Designing a minibinder against RfaH

A loop phenylalanine, ringed by binder side chains, is the landmark of this site on the transcription antitermination protein RfaH from Pseudoalteromonas. All structures here are computer models, and every effect on binding is predicted from them rather than measured.

Target sequence: MINQRQWFVVYTKANCEKKLAEQVNKLQSGCEAFLPAIEKTKQWSDRVKVVTTPLFKSYVFVYIDGNEFQQLKRFAGFVSYIKFNNAPAVISPKEIEKIKRCVLHGHIVDVLTKRLVKGAAVEIISGSLKGYQGTLVERRSQKLVAVEVEGLEQSMVLTLPIELLKPVTEG

Starting binder: DEEKLEIFILQLSAALILISIYARKIARYLEKQKDKLSPEEYEKLVKKLKKEFKEFKKQNFKNAKDVLNQ

Backbone model:
């Protein structure tokens, strides 16, 4: 079996995400941990402190081969690999790039409309859910909104830049 | 508490991205298996994957909600 690396998702104990990611990054050149985080600068007395909070709490994305896959099971804070149909889920390169782009560009501040308020009916105007309608649940200063979408098997709450939504006007 | 709500919204957004990816994996896998399995085997697979998906969704939403409760 060739040592082809693939992306997997590790579920970690609380607050062990950074520690596990650092261990993965030390294994060998070519393996990688991806742990996106929210960074906030805090003024504390006479110093500045950078506080980081994982964007995907208890999850670390890891680019590893079969030998490294077994090694990670022994890392501090490791709980399990996320599974799909009783096997470790593999995240395609295309999917990981989509996650990276959404983290970097798609869910941080942009404002296109002033009429989006909590409870408003909205329609998604771009992306894979274009044309779906939902209800705006929450609005934040970073212009991200949580939208509850009907029409899937269950209600799903999405966080989207305001620019991807338009108000729905119905009589 | 604005910072706490902001973090919650971003983490909720991230959870929904993962849920969407997982849902697509289910849909694609079921499509591949539809012609390979008997109707009874297919129905069992659908029920199994729906149950696994429900558990995955609960865990992802719980993780995001924990920020608001701290």
């Amino acid at each position: 079996m060739i040592n082809q690396r693939q992306w997997f998702v590790v579920y970690t104990k609380a607050n062990c995400e950074k520690k596990l990611a650092e261990q993965v990054n030390k294994l060998q050149s070519g393996c990688e941990a991806f742990l996106p985080a929210i960074e906030k600068t805090k003024q504390w007395s006479d110093r500045v402190k950078v506080v980081t909070t994982p964007l995907f709490k208890s999850y670390v994305f890891v680019y590893i081969d079969g030998n490294e896959f077994q090694q990670l099971k022994r890392f501090a804070g490791f709980v399990s690999y996320i599974k799909f149909n009783n096997a470790p889920a593999v995240i395609s390169p295309k999917e990981i790039e989509k996650i990276k782009r959404c983290v970097l560009h798609g869910h941080i501040v942009d404002v296109l409309t002033k009429r989006l308020v909590k409870g408003a009916a909205v329609e998604i105007i771009s992306g894979s859910l274009k044309g779906y309608q939902g209800t705006l649940v929450e609005r934040r200063s970073q212009k991200l909104v949580a939208v509850e979408v009907e029409g899937l098997e269950q209600s799903m709450v999405l966080t989207l830049p305001i620019e991807l939504l338009k108000p729905v006007t119905e009589g | 508490d604005e910072e706490k709500l902001e973090i919650f919204i971003l983490q909720l957004s991230a959870a929904l991205i993962l849920i969407s990816i997982y849902a697509r994996k289910i849909a694609r896998y079921l499509e591949k298996q539809k012609d390979k399995l008997s109707p009874e085997e297919y129905e069992k697979l659908v029920k199994k994957l729906k149950k696994e998906f429900k558990e995955f969704k609960k865990q992802n939403f719980k993780n995001a909600k924990d920020v608001l409760n701290q």

That landmark is target Phe84, against which the 70-residue binder lays Tyr22, Lys25, Ile26 and Tyr29 of its first helix. Its second helix meets target Tyr11, Tyr59 and Asn85. Each trial alters the working design, meaning the best one so far.

1. Leu18→Tyr changes a first-helix residue that rests against target Phe56, Tyr59 and Phe61. With this replacement, the complex is predicted to form far less readily. No reliable binding position emerges, so we can only infer that a larger, hydroxyl-bearing ring fits this aromatic cluster poorly.

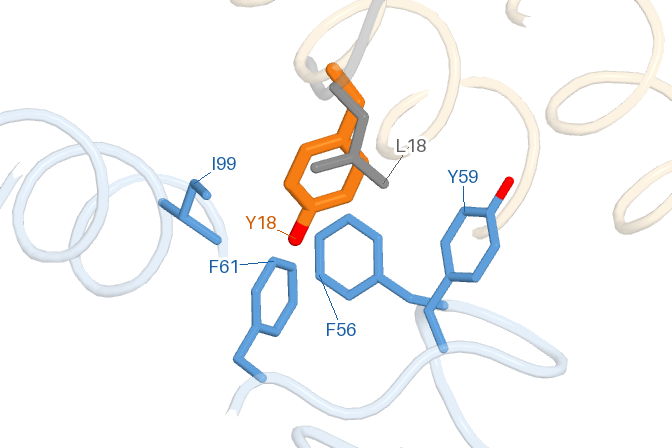
Leu18→Tyr, with the old side chain gray, the new one orange, and target Phe56, Tyr59, Phe61 and Ile99 blue. The close-ups each come from a single predicted structure, whose polar contacts are dashed; the text counts only contacts that most of the models share.

2. Leu5→Glu/Ile7→Glu puts acids early in the first helix, where Leu5 has no lasting partner and Ile7 touches target Ile38. In this binder, the pair sharply reduces predicted binding. The binder cannot be placed with confidence. A charge beside nonpolar Ile38 may be costly, but the two replacements are not tested separately.

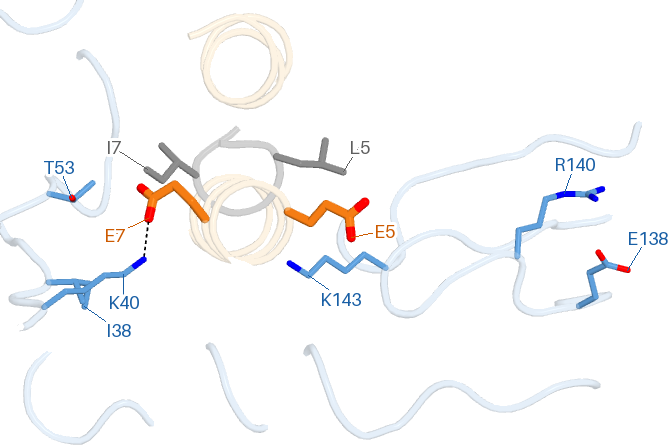
Leu5→Glu/Ile7→Glu, with target residues including Ile38, Lys40 and Thr53.

3. Ser13→Ile/Ala14→Pro alters the middle of that helix. Ser13 makes no steady contact, while Ala14 sits against target Leu55 and Phe56. The mutant should bind far less avidly than the working design. Its placement is uncertain. Proline lacks a backbone hydrogen-bond donor and may distort the helix here, though the bulkier isoleucine could also contribute.

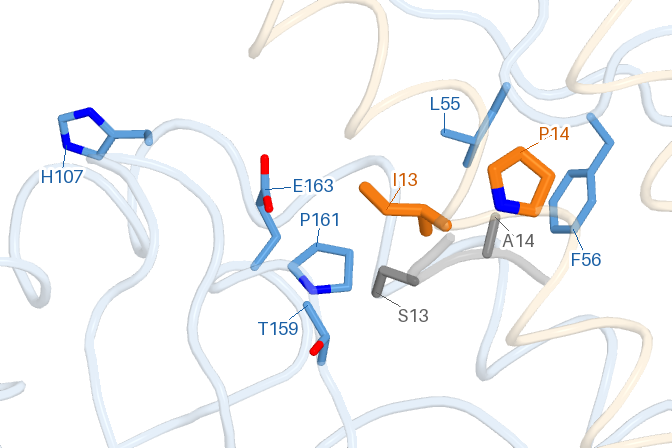
Ser13→Ile/Ala14→Pro, with target residues including Leu55 and Phe56.

4. Ala14→Gly/Ile17→Phe removes the methyl facing target Leu55 and Phe56 and enlarges the residue touching target Cys102. The complex is likely tighter, and both replacements are carried forward. Phe17 reaches target Phe56, Ile99 and Cys102, while Gly14 only grazes the alanine's partners. The binder shifts, moving its Ile7 from target Ile38 to Thr53. The ring plausibly fills a hydrophobic hollow while glycine makes room, but neither can be credited alone.

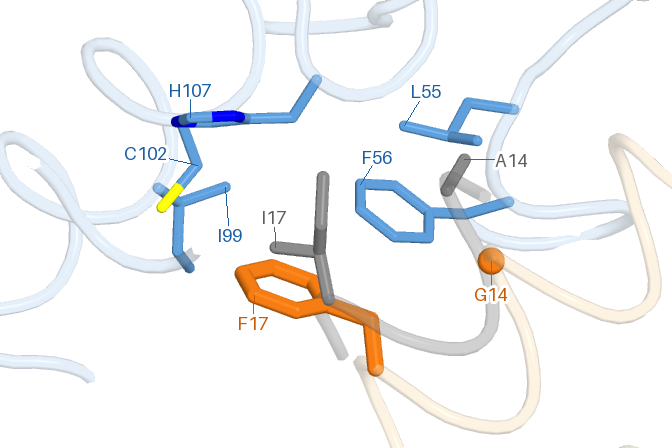
Ala14→Gly/Ile17→Phe, with target Leu55, Phe56, Ile99 and Cys102.

5. Glu3→Lys/Tyr29→Gln changes both ends of the first helix. Glu3 forms a salt bridge with target Lys42, and Tyr29 leans on target Phe84 and hydrogen-bonds to Asn85. Predicted binding is much weaker. The binder sits differently, and neither new residue holds a contact. Charge reversal and loss of the ring are both possible causes.

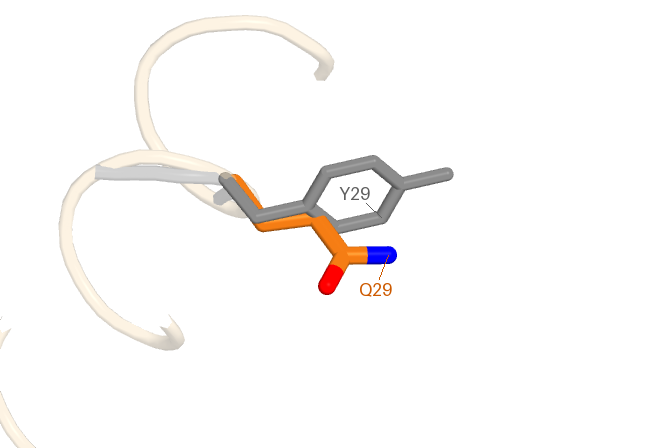
Tyr29→Gln, with no target residue near enough to draw.

6. Glu6→Tyr/Gln11→Asp replaces a glutamate that only brushes target Lys40 and Leu112, and a glutamine that touches target Lys57 and hydrogen-bonds to the backbone of Pro54. If tested, it should come out far behind the working design. The model gives no dependable arrangement. One possibility is that aspartate, shorter and lacking a donor, cannot keep the backbone bond.

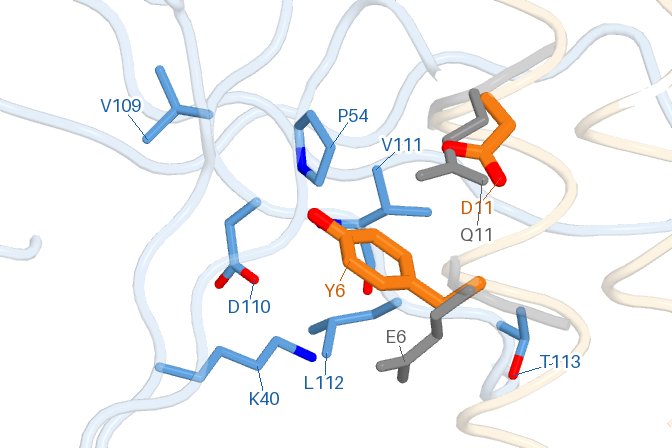
Glu6→Tyr/Gln11→Asp, with target residues including Lys40, Pro54 and Leu112.

7. Glu2→Asp shortens an acid near the binder's amino terminus that has no regular target partner. The complex is expected to form about as readily, and the working design stays. Asp2 is equally unengaged, which probably explains the indifference.

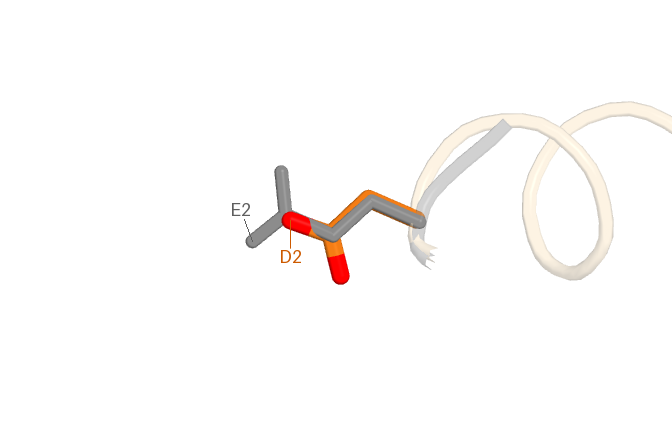
Glu2→Asp, with no target residue within drawing distance.

8. Leu10→Tyr enlarges a first-helix residue lying against target Ile38 and Leu55. The replacement boosts predicted binding and is kept. Tyr10 retains those partners and adds target Thr53, Pro54 and Val109. As the binder shifts, its Ser13, Leu18 and Asp66 meet target Leu112, Phe61 and Lys57, respectively. The broad ring seems to cover this largely nonpolar patch more fully.

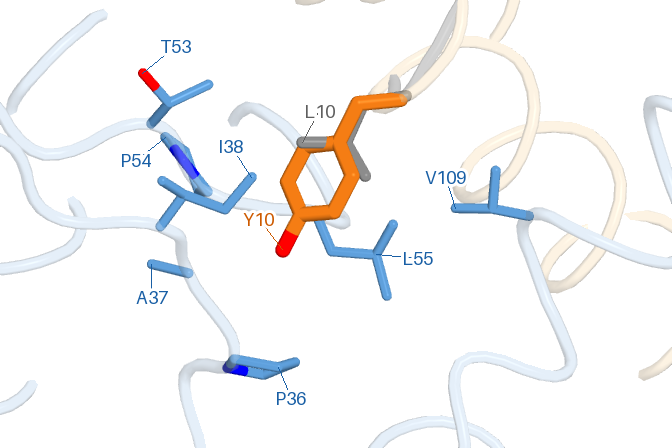
Leu10→Tyr, with target residues including Ile38, Thr53, Pro54, Leu55 and Val109.

9. Tyr10→Asn/Asn60→Tyr takes the ring off that patch and replaces a second-helix asparagine that touches and hydrogen-bonds to target Tyr59. This mutant should bind much less avidly. In a different arrangement, Asn10 bonds to the backbone of target Lys57, and Tyr60 lies against target Tyr59 and Ile82. These contacts may not repay the lost cover around Ile38, although bulk at position 60 could also hurt.

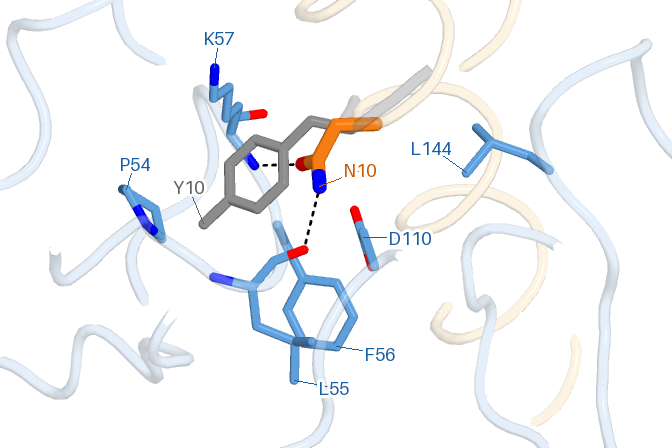
Tyr10→Asn, with target residues including Pro54, Leu55 and Lys57.

10. Asn60→Pro changes only the asparagine bonded to target Tyr59. The resulting complex is likely tighter, so proline joins the working design. Pro60 rests on Tyr59 without the hydrogen bond. A shift brings binder Phe17, Ile21 and Lys25 against target Lys98, Glu95 and Ala89, while other contacts lapse, including the salt bridge from binder Arg28 to Glu95. Proline may reseat the helices, but the contacts do not clearly explain the gain.

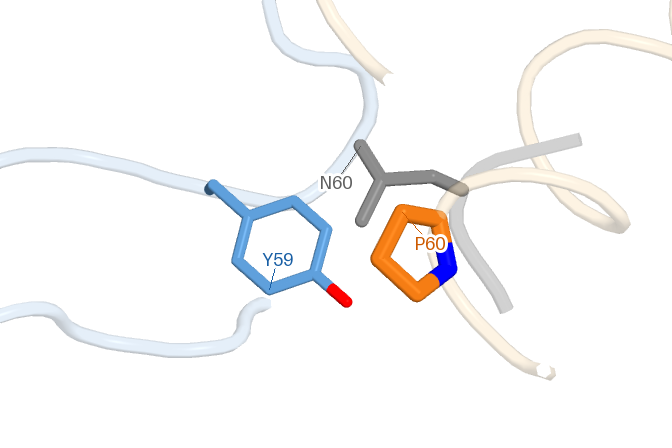
Asn60→Pro beside target Tyr59.

11. Arg24→His replaces a first-helix residue that pairs with target Glu95 but also lies near the like charge of Lys98. Computed binding is far weaker. The binder takes another position, with His24 unengaged. Short, mostly neutral histidine presumably cannot sustain the salt bridge, which appears to outweigh the nearby repulsion.

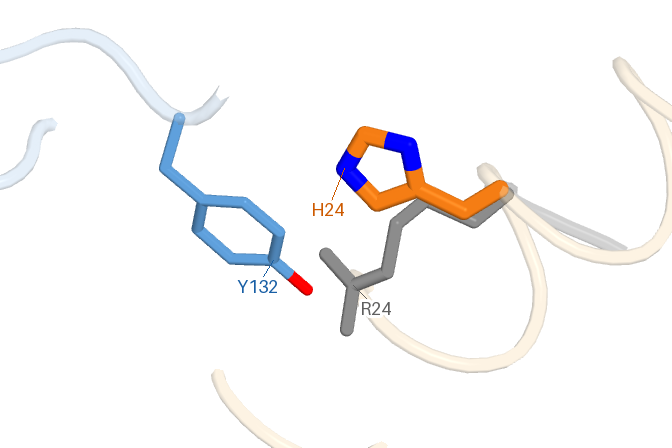
Arg24→His, with target Tyr132.

12. Asp66→Asn neutralizes a second-helix residue that touches target Lys57 and forms a salt bridge with it. In a test, it should come out roughly level with the working design, which keeps aspartate. Asn66 loses the contact, but the binder shifts and its Arg28 regains target Glu95. One salt bridge may offset the other.

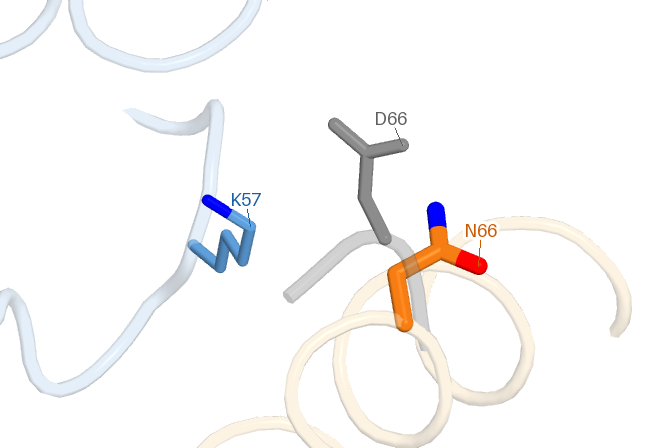
Asp66→Asn, with target Lys57.

13. Phe17→Glu/Ile21→Arg puts charges on successive turns of the first helix. Phe17 contacts target Lys98, Ile99, Cys102 and Ile108, while Ile21 contacts target Ile91, Glu95 and Ile99. The complex is predicted to form much less readily. No trustworthy placement results. Burying charges on this mostly hydrophobic surface probably costs more than its charged neighbors can repay.

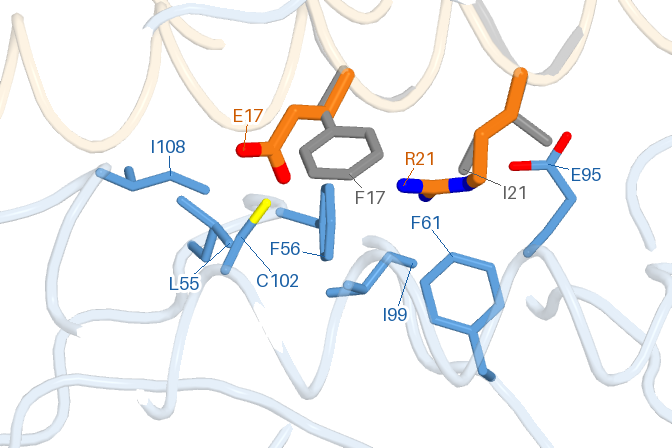
Phe17→Glu/Ile21→Arg, with target residues including Glu95, Ile99, Cys102 and Ile108.

14. Tyr29→Met/Pro60→Ala replaces the tyrosine on target Phe84 and Asn85 and the proline on target Tyr59. Together they greatly reduce modelled binding. The binder lies differently, with Met29 making no stable contact and Ala60 only skimming Tyr59. This echoes trial 5 and suggests that Tyr29 matters, though neither trial isolates it.

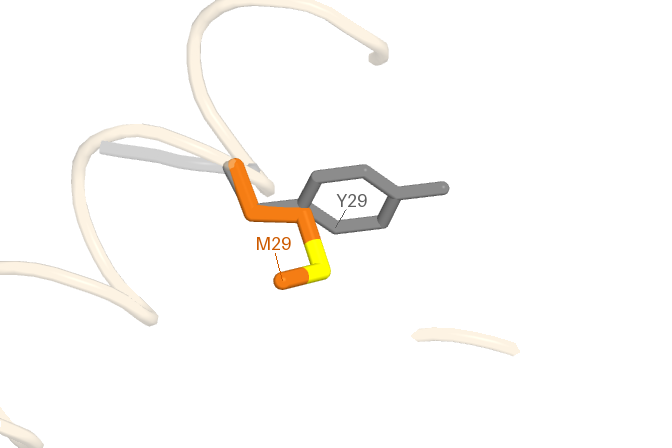
Tyr29→Met, with no target residue close enough to show.

15. Tyr10→Arg puts a flexible, charged side chain where the ring covers target Ile38, Thr53, Pro54 and Leu55. The mutant should bind far less avidly. In a changed arrangement, Arg10 touches target Lys57 and forms a salt bridge with Asp110. As with asparagine, polar contacts elsewhere seem a poor substitute for covering the patch.

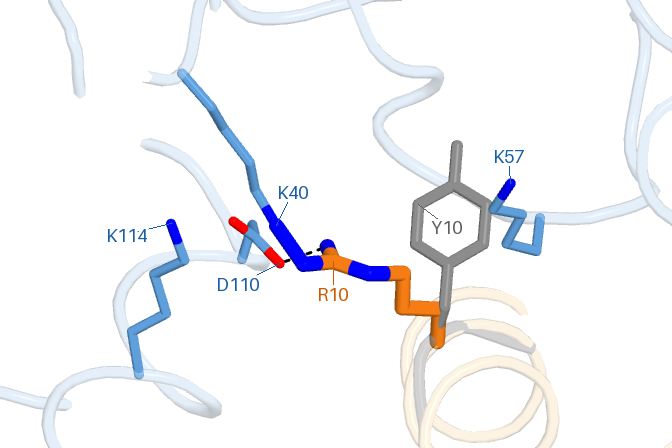
Tyr10→Arg, with target Lys40, Lys57, Asp110 and Lys114.

The best design overall comes from trial 10. It carries Leu10→Tyr/Ala14→Gly/Ile17→Phe/Asn60→Pro and is predicted, with a confidently modelled interface, to bind far better than the start.

Final binder: DEEKLEIFIYQLSGALFLISIYARKIARYLEKQKDKLSPEEYEKLVKKLKKEFKEFKKQPFKNAKDVLNQ

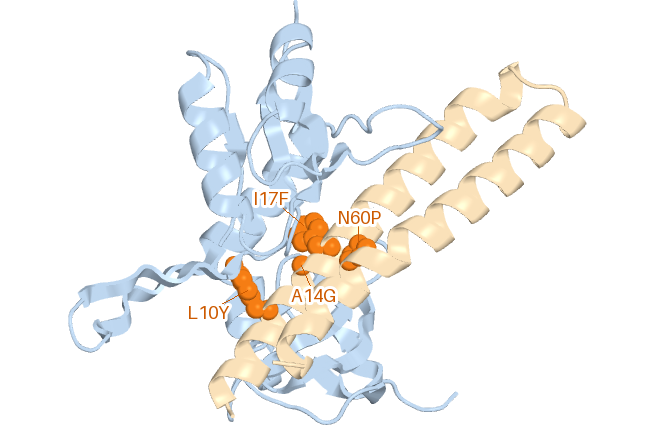
The final complex, with the target pale blue, the binder pale orange, and side chains that differ from the start as orange spheres.

For this target, the predictions favor a first helix with a well-fitted hydrophobic face: tyrosine at binder position 10, phenylalanine at 17 together with glycine at 14, leucine rather than tyrosine at 18, and probably isoleucine at 7 and 21. Around that face they favor Arg24 opposite target Glu95 and, on evidence from paired replacements only, Gln11 for its backbone hydrogen bond and Tyr29 against target Phe84 and Asn85. In the second helix they prefer proline to asparagine at 60, facing target Tyr59. Binder positions 2 and 66 tolerate conservative changes. The predictions argue against charged or small polar side chains on the hydrophobic face, against losing the Arg24 salt bridge and, less certainly, against proline at 14.